Side-chain swaps in a minibinder against YciH

The starting design is a helical, 65-residue minibinder that sits with its second and third helices against the bacterial stress response translation initiation inhibitor YciH. All structures and binding outcomes here are computed, and none is measured.

Target: MAKKGNSESRPVYCSEQGRLCPECGFAVGQCRCKDLRQSMVTTTDGIVRISYETKGRKGKGVTVVRNIPGDSAALKAITKKMKQLCGSGGVVKENAVEIQGDQRERLIPWLQQQGWTVKRVGG

Starting design: DIKELIKEFIEESGIEKYGEAWYEFNVYLFKTLGIDLDNDEYEEMEKFFEEEHDKWIERRKALNQ

Structure prediction before any mutation:
Amino acid sequence: MAKKGNSESRPVYCSEQGRLCPECGFAVGQCRCKDLRQSMVTTTDGIVRISYETKGRKGKGVTVVRNIPGDSAALKAITKKMKQLCGSGGVVKENAVEIQGDQRERLIPWLQQQGWTVKRVGG
Amino acid sequence: DIKELIKEFIEESGIEKYGEAWYEFNVYLFKTLGIDLDNDEYEEMEKFFEEEHDKWIERRKALNQ
Repeated sequence: MAKKGNSESRPVYCSEQGRLCPECGFAVGQCRCKDLRQSMVTTTDGIVRISYETKGRKGKGVTVVRNIPGDSAALKAITKKMKQLCGSGGVVKENAVEIQGDQRERLIPWLQQQGWTVKRVGG
Repeated sequence: DIKELIKEFIEESGIEKYGEAWYEFNVYLFKTLGIDLDNDEYEEMEKFFEEEHDKWIERRKALNQ
């Protein structure tokens, strides 16, 4: 139901209601979930996704944060702050931030403080 | 010089699980040495670390059979 922006009353693109598709909180009357899914694969939809990935390799995993809005420079600046917060190494790869170790508990509140909706993915 | 630190760390720490070894090395760089690798340095050192750790593991397996 509740969506950012609350443009529900708009005629053509009242996507804020989300009745037709939770992923499509974009355009209710013209909802094309396949198109919106393609948009959400590599672009920002206001939802930052965080996961812990072990990759099945050698013990300690990495925390991966996807869909942080911004260009490459913004991601690098945010990653530097996240590394300082966690006291650990990390890197930016293709619009995703990887921080060594399971840092979800510390990063989630920090990411929310930046104004983003954060969702855990997997684990 | 960071590459030399990597080789020494792998030998001295004795950590056999790559993920733990890489994690602990990053904590060592950050908290003990105050070194913050940029993206390119991180990726280069991660690859080097993985290669050296794999070599160390294989040597230990060959010697400890």

The binder's helix 2 lies along target loops at Lys58 to Lys60 and Gly87 to Gly89, and reaches target Gln100. The binder loop that follows meets target Lys83, and helix 3 covers the target strand from Gly90 to Lys93. Below, residues numbered up to 50 are the binder's, and higher ones are the target's.

Q: In trial 1, binder loop residue Asp36 forms a salt bridge with target Lys83, while Asn39 in helix 3 touches Val91 and hydrogen-bonds to Val92's backbone. Is D36A/N39K worth making?

A: Probably not; binding is predicted to fall. No reliable pose emerges. Removing an acid and adding a lysine plausibly suits this lysine-rich surface poorly.

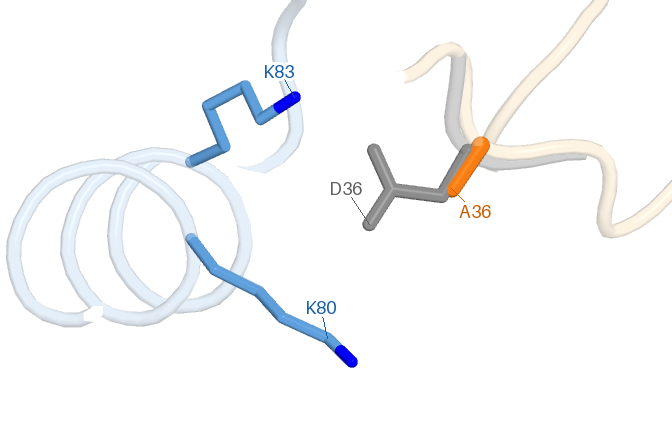
D36A overlaid on the earlier pose near target Lys80 and Lys83, with the old side chain gray, the new one orange and target residues blue. These views use one predicted model apiece and draw its polar contacts as dashes; the text counts only contacts that most of the models share.

Q: Trial 2 is L37Y/E43Q. The backbone of loop residue Leu37 hydrogen-bonds to target Lys83, and Glu43 in helix 3 grazes Val91 and Lys93. Does the pair strengthen or weaken the complex?

A: It weakens the predicted complex. The variant cannot be placed with confidence, so contacts offer no explanation.

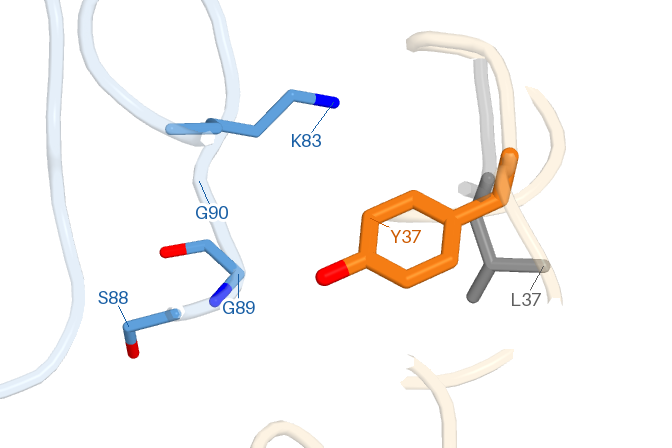
L37Y overlaid on the earlier pose near target Lys83 and Ser88 to Gly90.

Q: Loop residue Lys17 brushes target Lys58 and Gly59, and Glu46 in helix 3 pairs with Lys93. Does trial 3, K17R/E46R, hold the target more firmly than the running best does?

A: No, less firmly, according to the prediction. The pose is uncertain, but an arginine replacing the acid opposite Lys93 would likely be repelled.

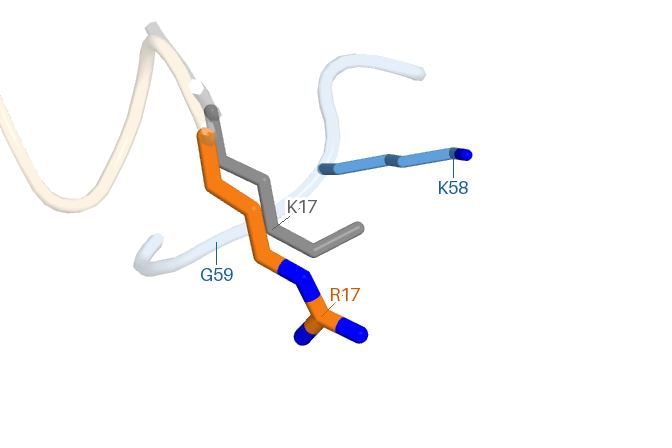
K17R beside target Lys58 and Gly59.

Q: Trial 4, E20P/E46Q, replaces that same Glu46 and helix 2's Glu20, which lightly touches target Lys58 and Lys60. How does predicted affinity change?

A: It falls, and the starting design remains the running best. No dependable pose results. Proline may disturb the local backbone, or the negative charge at position 46 may be missed.

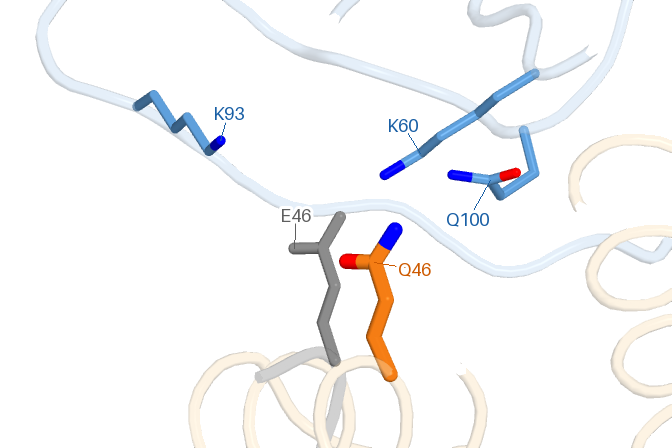
E46Q with target Lys60, Lys93 and Gln100.

Q: Trial 5 changes only Glu20, at the edge of target Lys58 and Lys60. Is E20S an upgrade for binding?

A: Yes, it is a predicted upgrade and becomes the running best. Ser20 hydrogen-bonds to Lys60's backbone, while binder Lys17 settles against Gly59 and Tyr18 against Arg57. A short hydroxyl side chain seems to let this end of the helix nestle into the target loop.

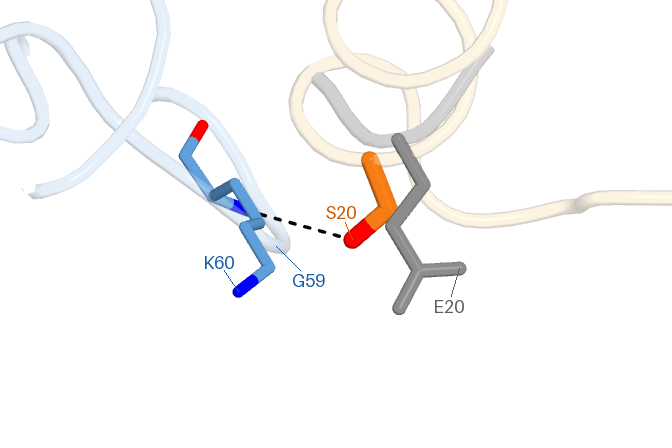
E20S beside target Gly59 and Lys60.

Q: Phe30 in helix 2 rests on target Lys83, Gln84 and Gly87, and Asn39 holds Val91 and Val92. Does trial 6, F30L/N39S, weaken or strengthen binding?

A: It greatly weakens predicted binding, leaving no trustworthy pose. Leucine may cover less surface than the ring, and serine may fall short of Val92's backbone.

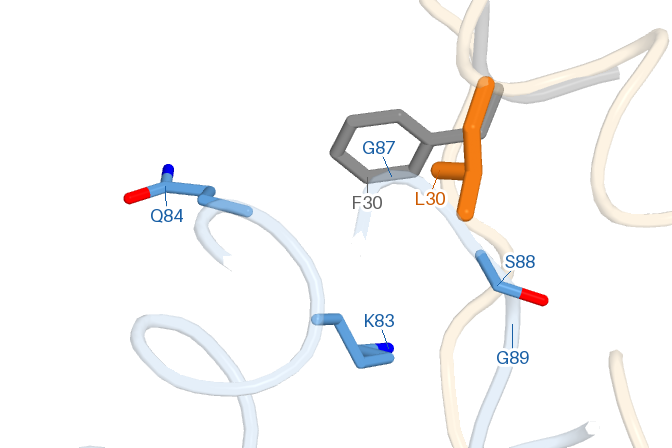
F30L overlaid on the earlier pose near target Lys83, Gln84 and Gly87 to Gly89.

Q: Trial 7 is K17E/F30Y. Lys17 lies against target Lys58 and Gly59, and Phe30 against Lys83, Gln84 and Gly87. Worth it?

A: Probably, yes. A gain in binding is predicted, and both swaps carry forward. The contacts persist, and Tyr30 adds Ser88. An acid beside Lys58 and a ring with longer reach could each help, though their effects are not separated.

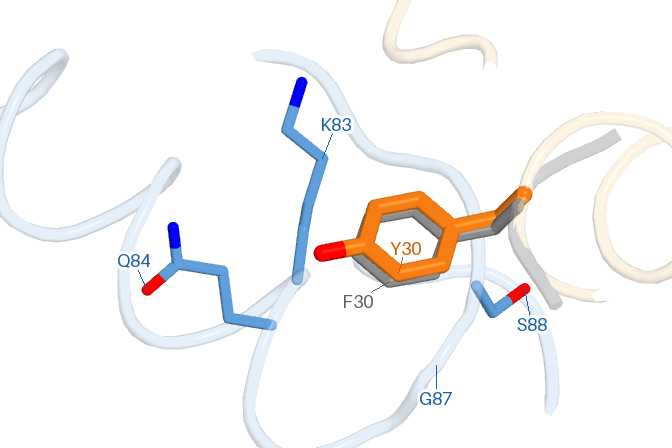
F30Y with target Lys83, Gln84, Gly87 and Ser88.

Q: Val27 in helix 2 skims target Gly87 and Ser88, and Glu50 in helix 3 forms a salt bridge with Arg57. Does trial 8, V27Y/E50Y, strengthen or weaken the complex?

A: It weakens the modelled complex. Tyr27 only grazes Gly87, and Tyr50 finds no lasting partner. Ser20 gains a backbone hydrogen bond with Lys58, but Tyr30 slips off Lys83 and Ser88, perhaps crowded by the new ring one helical turn away.

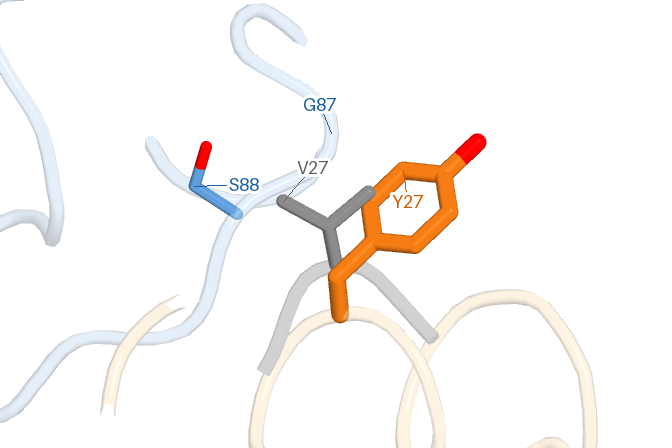
V27Y beside target Gly87 and Ser88.

Q: Ser20 hydrogen-bonds to the backbone of target Lys60, and Glu43 now leans on Val91. Does trial 9, S20G/E43D, leave the target more firmly bound?

A: No, it is predicted to be far less firmly bound, with no clear pose. Glycine lacks the hydroxyl, aspartate has less reach, and both tend to destabilize helices, so several causes are possible.

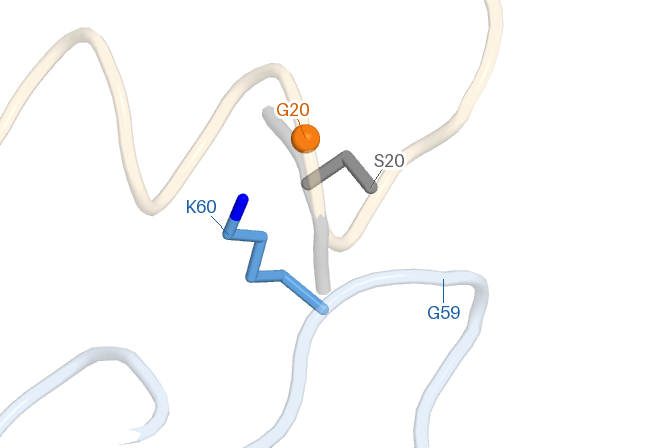
S20G beside target Gly59 and Lys60.

Q: Lys31 in helix 2 touches target Gly87. Tyr42 in helix 3 covers Gly89 to Val91 and hydrogen-bonds to Gln100. What does trial 10, K31R/Y42F, do to predicted affinity?

A: Predicted affinity rises, and both swaps are kept. Arg31 hydrogen-bonds to the backbones of Cys86 and Gly87, despite the like charge of target Arg106 nearby. Phe42 keeps the ring's packing, and binder Trp22 takes over hydrogen bonding to Gln100, which may make the tyrosine hydroxyl dispensable. Either swap could supply the gain.

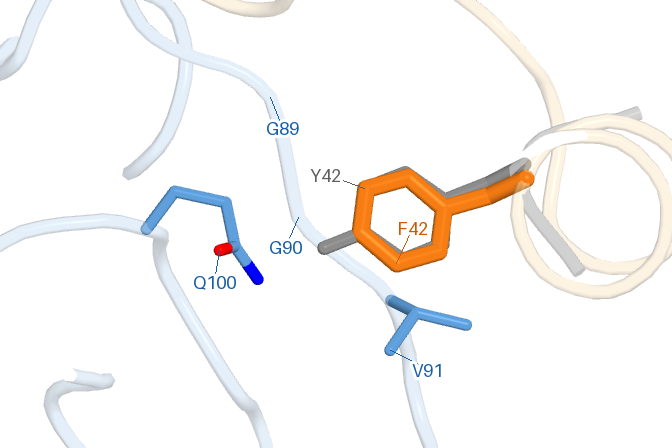
Y42F with target Gly89 to Val91 and Gln100.

Q: Trial 11, S20E/E50D, replaces the serine bonded to target Lys60's backbone and the glutamate paired with Arg57. Is it an upgrade over the running best?

A: No, it is a large predicted downgrade. Glu20 merely brushes Lys58 to Lys60, Asp50 makes no stable contact, and Glu17 leaves Gly59. Undoing the helpful serine swap probably accounts for part of the loss.

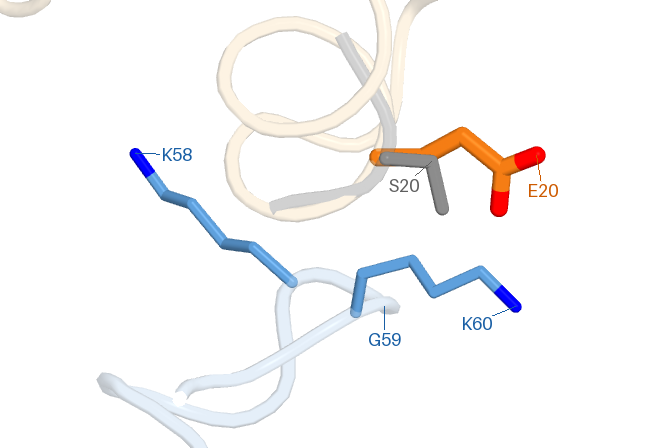
S20E beside target Lys58, Gly59 and Lys60.

Q: Tyr18 in helix 2 rests against target Arg57, which is also Glu50's salt-bridge partner. Does trial 12, Y18E/E50L, weaken or strengthen binding?

A: It strengthens predicted binding and gives a new running best. Glu18 contacts Arg57 and Lys58, Leu50 hardly reaches Arg57, and Glu46 loses its bridge to Lys93. An acid beside the basic loop may help, but with salt bridges disappearing, the contacts do not fully explain the gain.

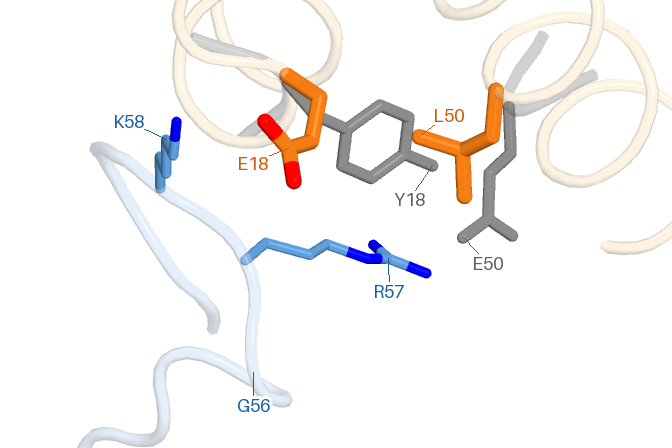
Y18E/E50L with target Gly56, Arg57 and Lys58.

Q: Phe42 lies across target Gly89, Gly90, Val91 and Gln100. Is F42K, trial 13, worth making?

A: Probably not; binding is predicted to fall steeply. No convincing pose remains. The glycines expose flat backbone that likely suits a ring much better than a flexible, charged lysine, which is costly to bury.

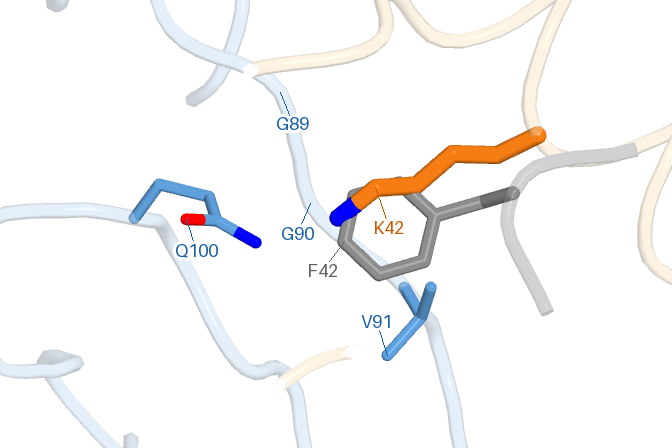
F42K with target Gly89 to Val91 and Gln100.

Q: Trial 14 is D1S/E43I. Asp1, at the binder's tip, has no regular target contact, while Glu43 touches Val91 and Lys93. Does this strengthen or weaken the complex?

A: It strengthens the computed complex, and both swaps stay. Ser1 remains off the interface, and Ile43 rests on Val91. Glu46 regains its bridge to Lys93, though Glu18 leaves Lys58 and Phe42 leaves Gly89. A hydrophobic partner for valine is a plausible benefit, but neither swap is tested alone.

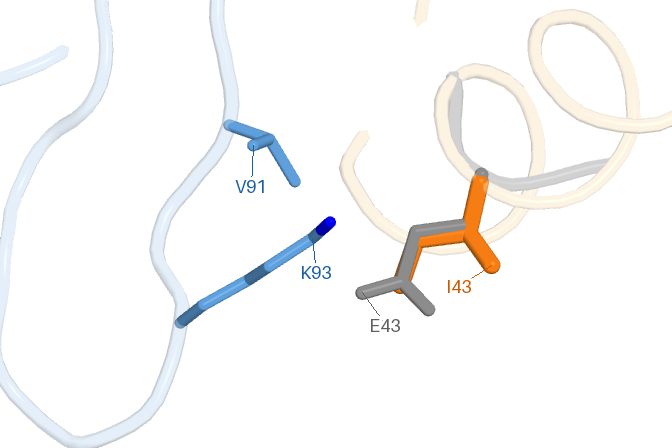
E43I beside target Val91 and Lys93.

Q: Ser20 bonds to target Lys60's backbone, and Asn26 in helix 2 sits against Gly89 and Gln100. Does trial 15, S20E/N26D, hold the target more firmly than the running best does?

A: No, a looser hold is predicted. Glu20 gains a salt bridge with Lys60 and a backbone hydrogen bond with Lys58, Asp26 bonds to Gly89's backbone, and Phe42 regains Gly89. These additions may fail to offset losing the serine's bond and Tyr30's packing against Gln84.

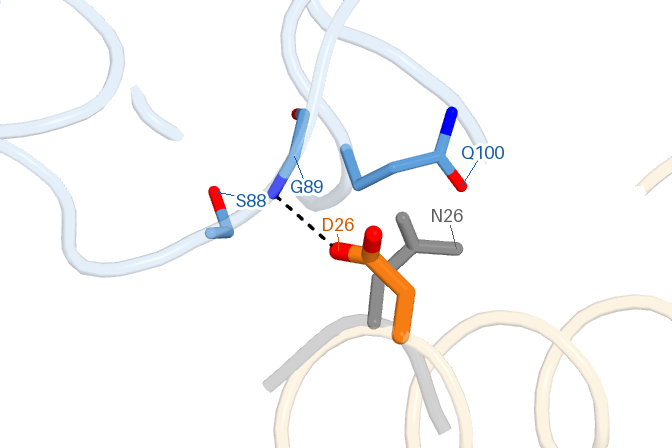
N26D with target Ser88, Gly89 and Gln100.

Q: Glu18 touches target Arg57, and Asn39 lies on Val91 and Val92, bonding to the latter's backbone. How does trial 16, E18R/N39H, change predicted affinity?

A: Predicted affinity falls sharply. Arg18 only skims Gly56 and Lys58. His39 keeps the asparagine's contacts and adds Lys76 and Thr79, Ser20 gains a backbone bond with Lys58, and Phe42 regains Gly89. Repulsion between Arg18 and the basic loop is a reasonable suspect, though histidine may also fit poorly.

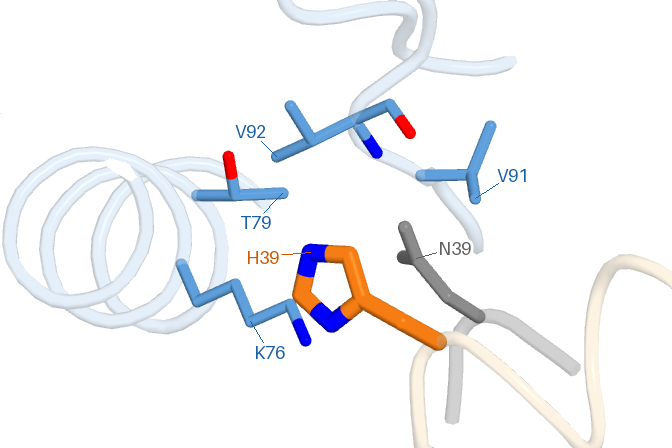
N39H with target Lys76, Thr79, Val91 and Val92.

The overall best comes from trial 14 and is predicted to bind far better than the start. It carries D1S/K17E/Y18E/E20S/F30Y/K31R/Y42F/E43I/E50L.

Final design: SIKELIKEFIEESGIEEEGSAWYEFNVYLYRTLGIDLDNDEFIEMEKFFLEEHDKWIERRKALNQ

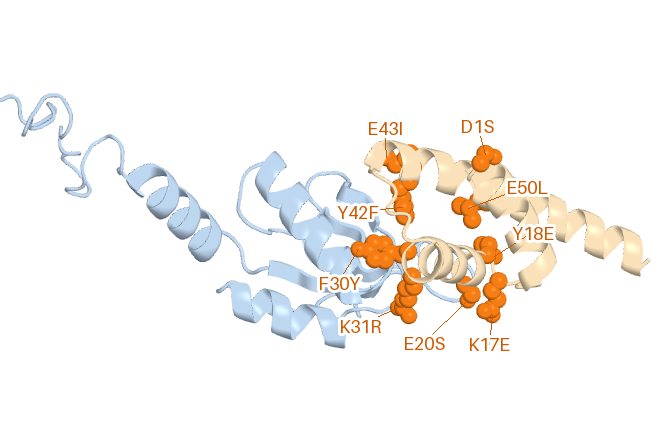
The final complex, with the target pale blue, the binder pale orange and side chains that differ from the start as orange spheres.

Against YciH, the predictions favor aromatic rings at binder positions 30 and 42 over the target's glycine-rich stretch, with hydrophobic Ile43 beside target Val91. They also favor side chains that hydrogen-bond to exposed target backbone: small Ser20, long Arg31 and the original Asn39. Binder Trp22, Tyr23 and Asn26 surround target Gln100. Acids at positions 17, 18, 36 and 46 face the target's lysines and Arg57. Among the retained swaps, only E20S shows its predicted benefit in isolation.

The predictions disfavor lysine at 42, glutamate at 20, and the paired swaps that add positive charge at 18, 39 or 46. Acids do not suit every site on this basic surface, and extra contacts alone do not ensure better predicted binding.